# Minibinder design against an Escherichia coli usher protein

The target was the fimbria/pilus outer membrane usher protein of Escherichia coli.

Target sequence, possibly a single domain: GKNSLNRLIRCVCGKKIGPDPRNFNQRVSLGRNDLLIRTFLSSGLVVWPGGINITNQLSDTFAILDAPGLEGAHINGQKYNRTNSKGQVVYDLIIPHRENHLVLDIANSESETELQGNRQIIAPYRGAVSYVQFTTDQRKPWYIQALRPDGSPLTFGYDVLDLQENNIGVVGQGSRLFIRVDEIPTGIKVALNDEQNLFCTITFQHVIDENKTYICQ

Starting binder sequence: GEETEMILFILEAMIYLVEEKGNDPLEVIKDVREQVHLEELDRILDELERAARRGPDAFIRRARRIIRRLR

Computed backbone of the complex, before any changes:
């Protein structure tokens, strides 16, 4: 009943997620009232403001990993334990009072989301529930073939900016621009010199044509 | 049985996330479908999805009605 659920929360969430200087992304946002946990014969169910997660087994010491938008990443080589569509996964093989390396592997992920650092380290006390956030970039990637007006390639490694001069990407090999944007911009600027204070411009008319070679003027 | 108790807990959790934490009921339904694969629950989620499209209050009222039905 309802009282049993509240008692379960207190039993598991009554253990303070302690501040540990070795937990780089772990400043507790999961208080006792923000986490609902119920154990069944064959599974554990974890409810928290970020969602509902199920695991085959749930110990008193576990981590919720959150890599926003990164679907299908494997945690610590586990074949069947992968981040869900929101980028969340529960890892219950935490060794209390010791450093635990939490590594996300994207080799088998079909997500377009970029993972900006695949390792986090925590050393929680027994009974702690750790929230561990990985940094991601969920903006849509675009690949644009572009050349200078004389047909020569743009310079590998130079910045690509939007028209508001925010860095949105880089010139890749073969004069292929790699950018990430939320919406297709009306135009982009590509750096032309080492000081990156000279730019050429490419304009778009509501669509990026991946089959076209653009001229950056 | 255990299945019914699991369904009741999930319904209470969904209400908590929508009512207390302000989560979008359609997103909560999607989360549950992705991770919990029970045939009776899928039928309940279809019912809740229709209610959720009318708003969070309709979702909550329907979820509470379903809980009473299962008890």
């Amino acid at each position: 009943g309802k009282n049993s659920l509240n008692r379960l929360i207190r039993c598991v969430c009554g253990k303070k997620i302690g501040p540990d200087p070795r937990n780089f992304n772990q400043r507790v946002s999961l208080g006792r009232n923000d986490l609902l946990i119920r154990t069944f014969l064959s599974s554990g169910l974890v409810v928290w403001p970020g969602g509902i997660n199920i695991t085959n087994q749930l110990s008193d010491t576990f981590a919720i990993l959150d890599a926003p938008g990164l679907e299908g990443a494997h945690i610590n080589g586990q074949k069947y334990n992968r981040t869900n569509s929101k980028g969340q996964v529960v890892y219950d093989l935490i060794i209390p009072h010791r450093e635990n390396h939490l590594v996300l592997d994207i080799a088998n992920s079909e997500s377009e989301t970029e993972l900006q650092g695949n390792r986090q380290i925590i050393a929680p006390y027994r009974g702690a529930v750790s929230y561990v956030q990985f940094t991601t970039d969920q903006r849509k990637p675009w690949y644009i073939q572009a050349l200078r007006p004389d047909g020569s390639p743009l310079t590998f490694g130079y910045d690509v900016l939007d028209l508001q001069e925010n860095n949105i990407g880089v010139v890749g090999q073969g004069s292929r621009l790699f950018i990430r944007v939320d919406e297709i911009p009306t135009g982009i600027k590509v750096a032309l010199n080492d000081e990156q204070n000279l730019f050429c411009t490419i304009t778009f008319q509501h669509v990026i044509d991946e089959n076209k070679t653009y001229i950056c003027q | 049985g255990e299945e019914t108790e699991m369904i009741l807990f999930i319904l209470e959790a969904m209400i908590y996330l929508v009512e207390e934490k302000g989560n979008d009921p359609l997103e909560v339904i999607k989360d549950v479908r992705e991770q919990v694969h029970l045939e009776e629950l899928d039928r309940i989620l279809d019912e809740l999805e229709r209610a959720a499209r009318r708003g969070p209050d309709a979702f909550i009222r329907r979820a509470r009605r379903i809980i009473r039905r299962l008890r």

All structures and binding outcomes here came from prediction, and none was measured.

1. E34Q was predicted to diminish binding relative to the starting design. In the binder's second helix, E34 had rested against target S85 and hydrogen-bonded to it, backbone included, despite lying near the like-charged target E71. Glutamine removed that charge while keeping a similar shape, yet the binder could no longer be placed reliably. This suggested that the carboxylate contributed more than it cost. The starting design remained the incumbent.

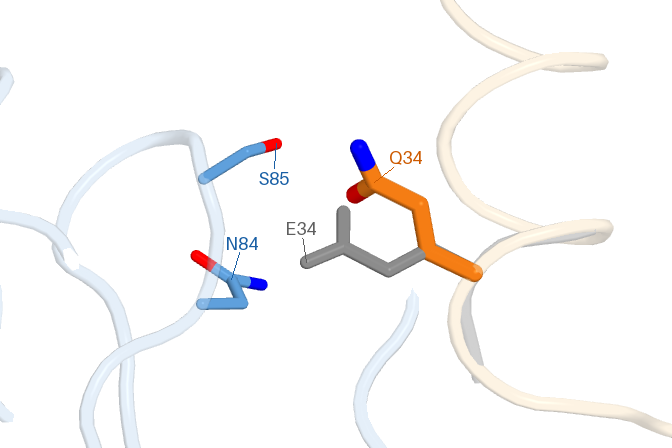
E34Q laid onto the earlier pose near target N84 and S85, with the old side chain gray, the new one orange and target residues blue. Here and below, any dashes link polar atoms that lie close in one sampled model; the description keeps to bonds found in a majority of the models.

2. F9N/E34F gave a much poorer predicted binder. F9, in the first helix, had lain against target L36, R38, L45 and V47, while E34 had bonded to target S85. The design put a small polar residue on a largely hydrophobic patch and an aromatic ring at a polar site. With no dependable pose to inspect, the loss could not be divided between the two mutations.

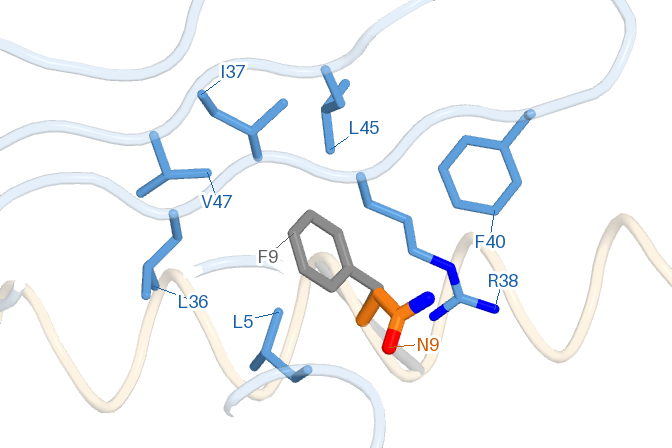
F9N laid onto the earlier pose, with target residues including L36, R38, F40, L45 and V47.

3. For E2K/D31Y, the predicted effect was strongly negative. E2, at the start of the first helix, had touched target F40 and L41 and bonded to the L41 backbone. D31, in the second helix, had formed a salt bridge with target K86, which neutral tyrosine could not reproduce. Either mutation might have been responsible, and the modelled placement was too uncertain to show new contacts.

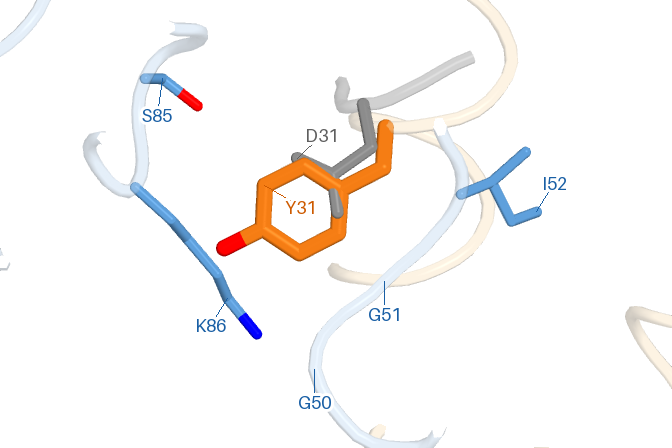
D31Y beside target G50, G51, I52, S85 and K86.

4. K21H/V28A was predicted to boost binding. At the end of the first helix, K21 gave up a salt bridge with target D34, and histidine settled against target P49. In the second helix, V28 had made no consistent target contact, whereas alanine grazed target I52. Ring-to-ring packing of histidine on proline was a plausible source of the gain, although neither mutation was tested alone. Both were carried forward in the new incumbent.

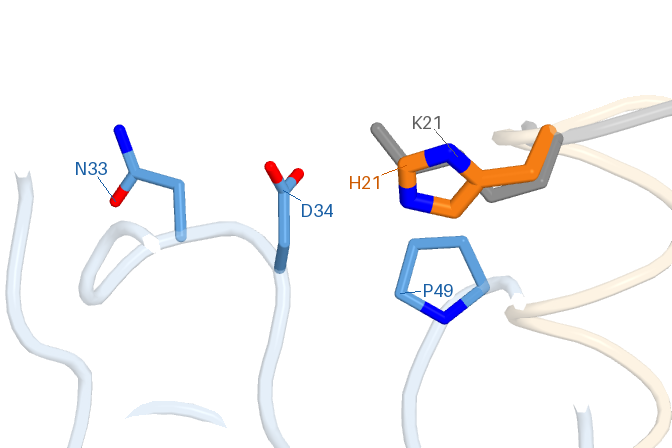
K21H with target N33, D34 and P49.

5. Y16R made a poorer predicted binder than the incumbent and was dropped. Both tyrosine and arginine at this first-helix position leaned on target L36, so the contacts did not explain the difference. A rigid aromatic ring may simply have covered the leucine better than a flexible, charged chain.

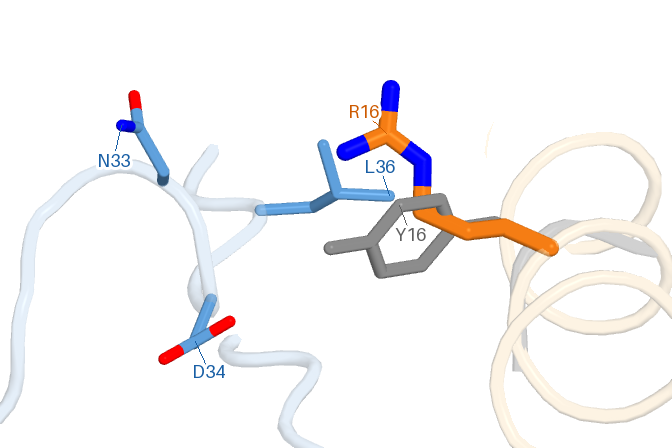
Y16R next to target N33, D34 and L36.

6. F9N on its own had a positive predicted effect. Phenylalanine had contacted target L36, R38, F40, L45 and V47; asparagine kept only F40 and added a hydrogen bond to target S43 as the binder shifted. Binder E2 left target F40 and L41, while binder E12 came onto F40. Binder E5 gained a hydrogen bond to target S42 but also approached the like-charged target D20. The smaller, polar side chain apparently allowed the first helix to seat more favorably. F9N joined the incumbent, casting suspicion on E34F in design 2, although the backgrounds differed.

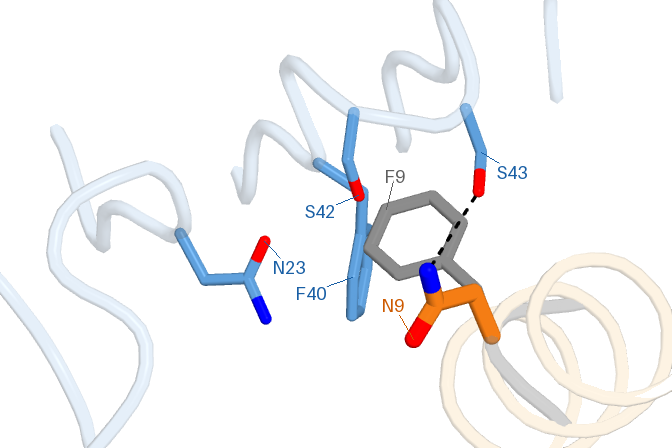
F9N with the old binder laid onto the new pose, near target N23, F40, S42 and S43.

7. E34F alone was predicted to diminish binding sharply. The incumbent's glutamate had hydrogen-bonded to target S85, and with phenylalanine no trustworthy pose emerged. A bulky ring lacking polar atoms was probably a poor partner for this serine-bearing loop, and here no second mutation could share the blame.

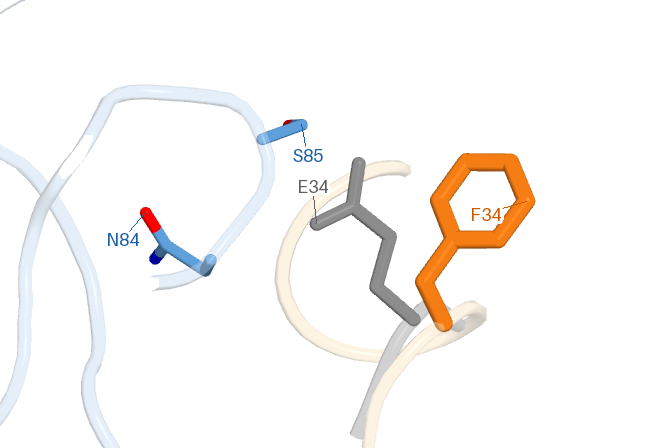
E34F laid onto the earlier pose, beside target N84 and S85.

8. A28I/E34L had a large negative predicted effect. Isoleucine at binder position 28 only brushed target I52, as alanine had, while L34 lost the bond to target S85 and found no lasting replacement. In the first helix, E5 lost target S42, E12 lost target F40, and A13 moved from target L45 to V47. Given the earlier results at position 34, removal of the glutamate was the likelier cause, though this pair did not isolate it.

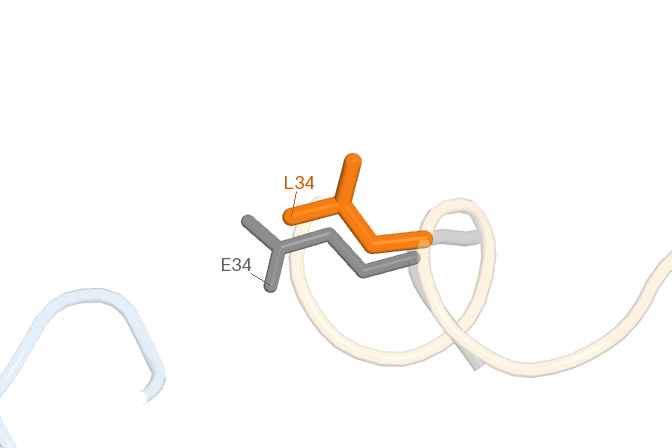
E34L with the old binder laid onto the new pose and no target residue near enough to draw.

9. E5A/L17A produced a better predicted binder. A5 made no regular target contact, shedding both the hydrogen bond to target S42 and the charge near target D20. Further along the first helix, L17 had touched target V47, G51 and I52, and alanine retained only I52. Binder H21 gained packing against target W48, while binder A13 lost target L45. Relief of charge repulsion, a closer fit around H21, or both could have accounted for the gain. This design became the incumbent.

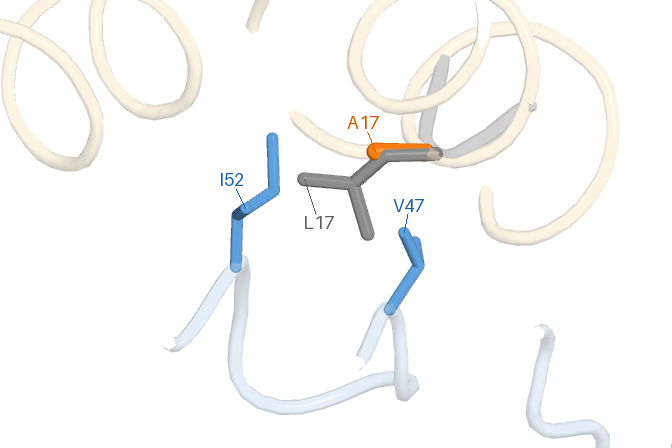
L17A with the old binder laid onto the new pose, near target V47 and I52.

10. L8F/D31T was predicted to diminish binding greatly. Position 8, in the first helix, stayed off the target with either residue. D31 had both bonded to the backbone of target I52 and paired with target K86, whereas threonine merely rested against I52. Binder E34 also lost its bonds to target S85, and binder loop residue N23 lost its bond to the target P49 backbone. A new bond from binder N9 to target N23 evidently did not compensate. The pattern pointed toward D31T, without clearing L8F.

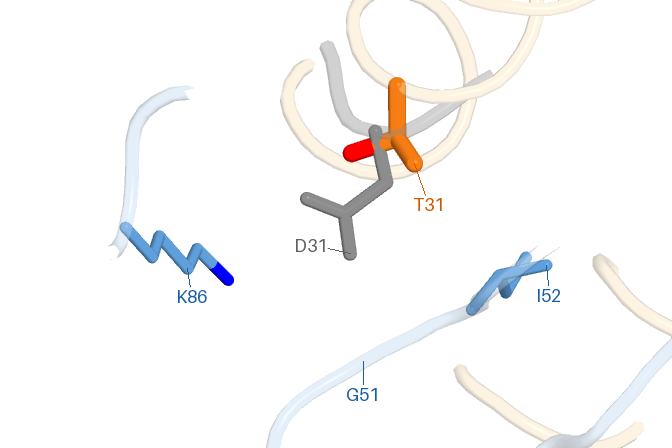
D31T with target G51, I52 and K86.

11. A5G left predicted binding essentially unchanged. Alanine had made no persistent contact, glycine lightly touched target S43, and binder N9 gained a hydrogen bond to target S42. Any benefit may have been offset by glycine's lower tendency to form a helix. The incumbent kept A5.

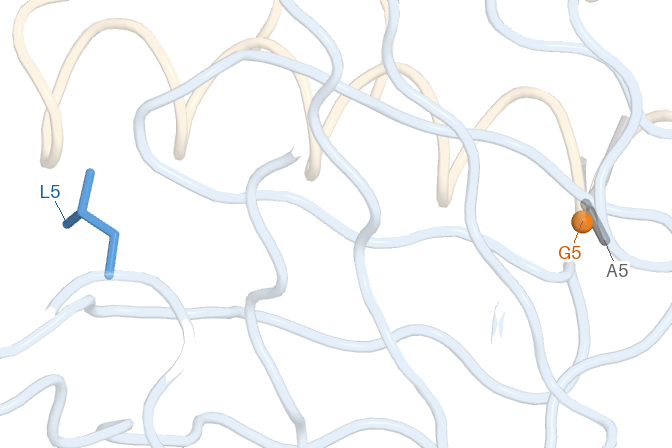
Binder mutation A5G near target L5.

12. With D31Q/R71K, the design was a far poorer predicted binder. Neither arginine nor lysine engaged the target from the binder's C-terminus. Q31 preserved the hydrogen bond to the target I52 backbone but lost the salt bridge to target K86, and binder E34 again let go of target S85. If the conservative terminal mutation was harmless, hydrogen bonding alone was not enough at position 31.

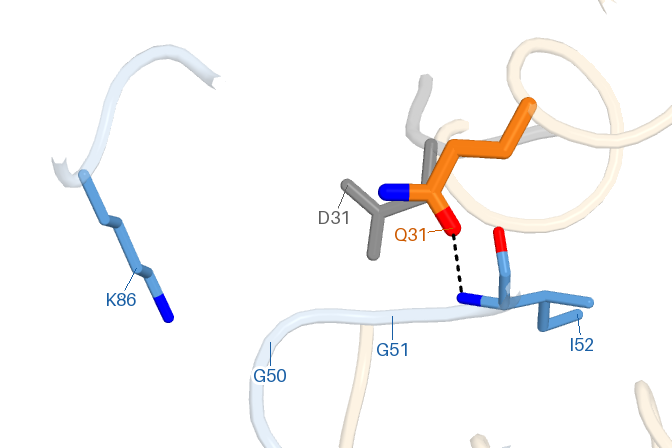
D31Q among target G50, G51, I52 and K86.

13. The predicted effect of L8I/A17I was neutral. Binder position 8 again had no stable partner. I17 reached target V47 and G51 as well as I52, restoring the contacts leucine had once made, and binder N9 bonded to target N23. However, binder H21 lost target W48 and binder Q35 lost target N53. The added bulk seemed to trade one set of contacts for another, and the incumbent was retained.

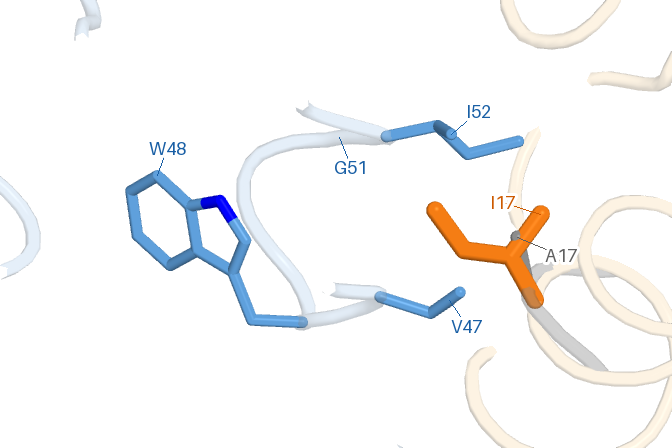
A17I beside target V47, W48, G51 and I52.

14. M6L/A13W was predicted to diminish binding substantially. In the first helix, position 6 moved from target S43 to F40, while position 13 left F40 and, as tryptophan, spread over target I9, C11, L45 and V47. The binder shifted, gaining contacts with target C11, W48 and I52 through its Y16, N23 and D31, respectively. Meanwhile its N9, I10 and M14 came away from target F40, L45 and I52. The large indole may have levered the helix out of a better seat, though M6L could also have contributed.

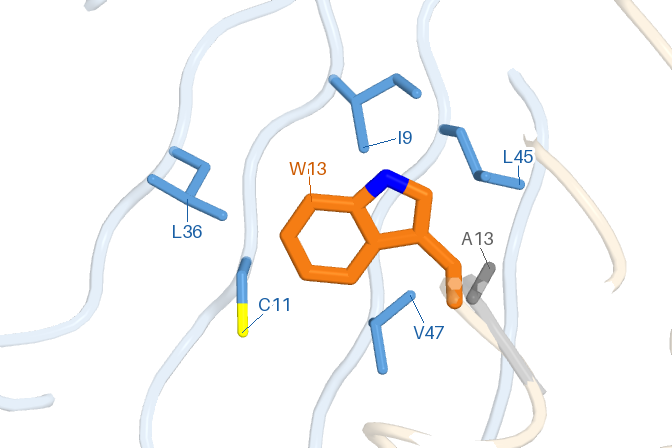
A13W with the old binder laid onto the new pose, among target I9, C11, L36, L45 and V47.

15. D31H had a strongly negative predicted effect. Histidine only skimmed target G50, G51 and I52, keeping neither the I52 backbone bond nor the salt bridge to target K86. Binder N23 and E34 lost their hydrogen bonds to target P49 and S85, although binder A13 gained contact with target I52. This single mutation tied the damage to position 31 and suggested that aspartate helped hold the surrounding polar contacts in register.

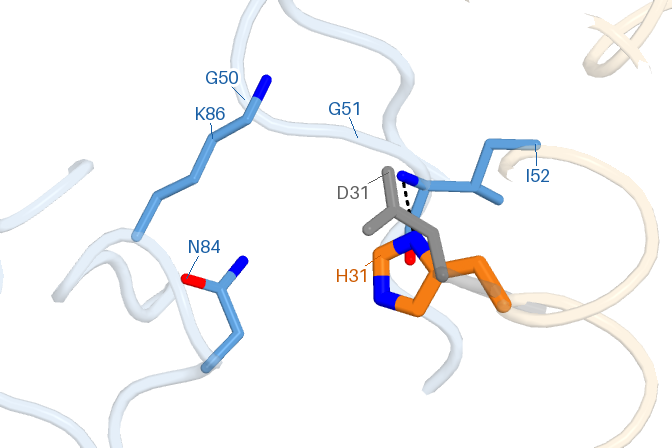
D31H with target G50, G51, I52, N84 and K86.

16. N9D/D31R yielded a much poorer predicted binder. D9 kept asparagine's packing against target F40 and its hydrogen bond to target S43. R31 bonded to target S85 and lay against target K86, replacing the I52 backbone bond and putting a positive charge where the salt bridge had been. Binder N23 and E34 lost their bonds to the target backbone, and binder Q35 slipped off target N53. The charge reversal looked the more probable cause, although N9D was never tested separately.

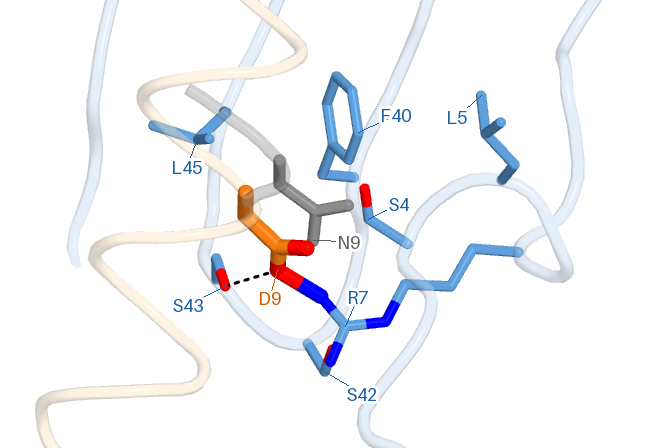
N9D with target residues including R7, F40, S42, S43 and L45.

17. V32A/E34Q was predicted to diminish binding. In the second helix, alanine gave up valine's faint contact with target I52. Q34 only grazed target N84 and S85, without glutamate's hydrogen bonds, while binder A13 picked up target I52. The result agreed with design 1 in suggesting that an amide could not stand in for the carboxylate, though the part played by V32A remained unresolved. Neither mutation was kept.

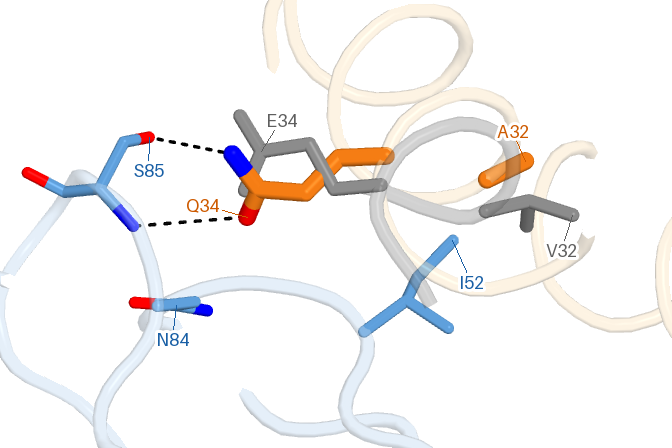
V32A/E34Q near target I52, N84 and S85.

The best design overall was design 9, carrying E5A/F9N/L17A/K21H/V28A. It was a far better predicted binder than the start, and its interface was modelled with confidence.

Final binder sequence: GEETAMILNILEAMIYAVEEHGNDPLEAIKDVREQVHLEELDRILDELERAARRGPDAFIRRARRIIRRLR

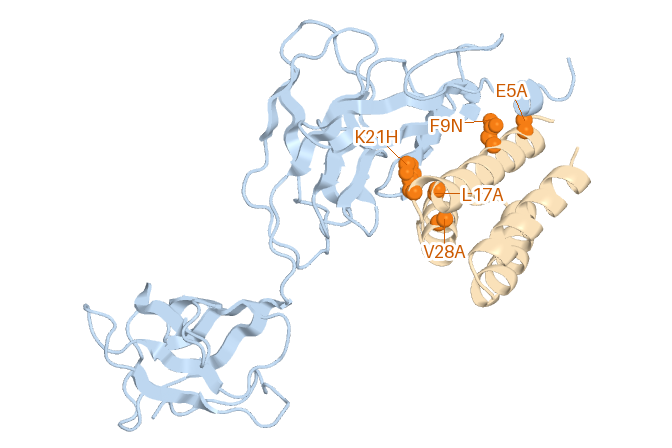
The whole final complex, with the target pale blue, the binder pale orange and side chains that differ from the start as orange spheres.

The predictions most consistently favored two acidic residues on the binder's second helix. D31 paired with target K86 and bonded to the target I52 backbone, while E34 hydrogen-bonded to target S85. Every design replacing either fared worse, even with glutamine. Beside them, binder Q35 bonded to the backbone of target I52 and I54, binder V36 rested on I54, and binder N23 bonded to the backbone of target P49. Those three were never mutated, so their importance was inferred from contacts alone.

On the first helix, the predictions favored a small polar residue, N9, against target F40 and S43, and tyrosine over arginine at position 16, which ended up against target R38 and V47. H21, which arrived together with A28, nestled among target L36, W48 and P49. Binder I10 and M14 supplied hydrophobic contact with target L45 and I52. Position 5 accepted alanine or glycine, and position 17 alanine or isoleucine.

The predictions argued against neutral, hydrophobic or positive replacements for D31 and against uncharged ones for E34. More tentatively, since the evidence came from paired mutations, they disfavored a bulky residue at binder position 13 and an acid at position 5 near target D20. Overall they favored modest side chains that let the first helix settle while the second kept its polar contacts.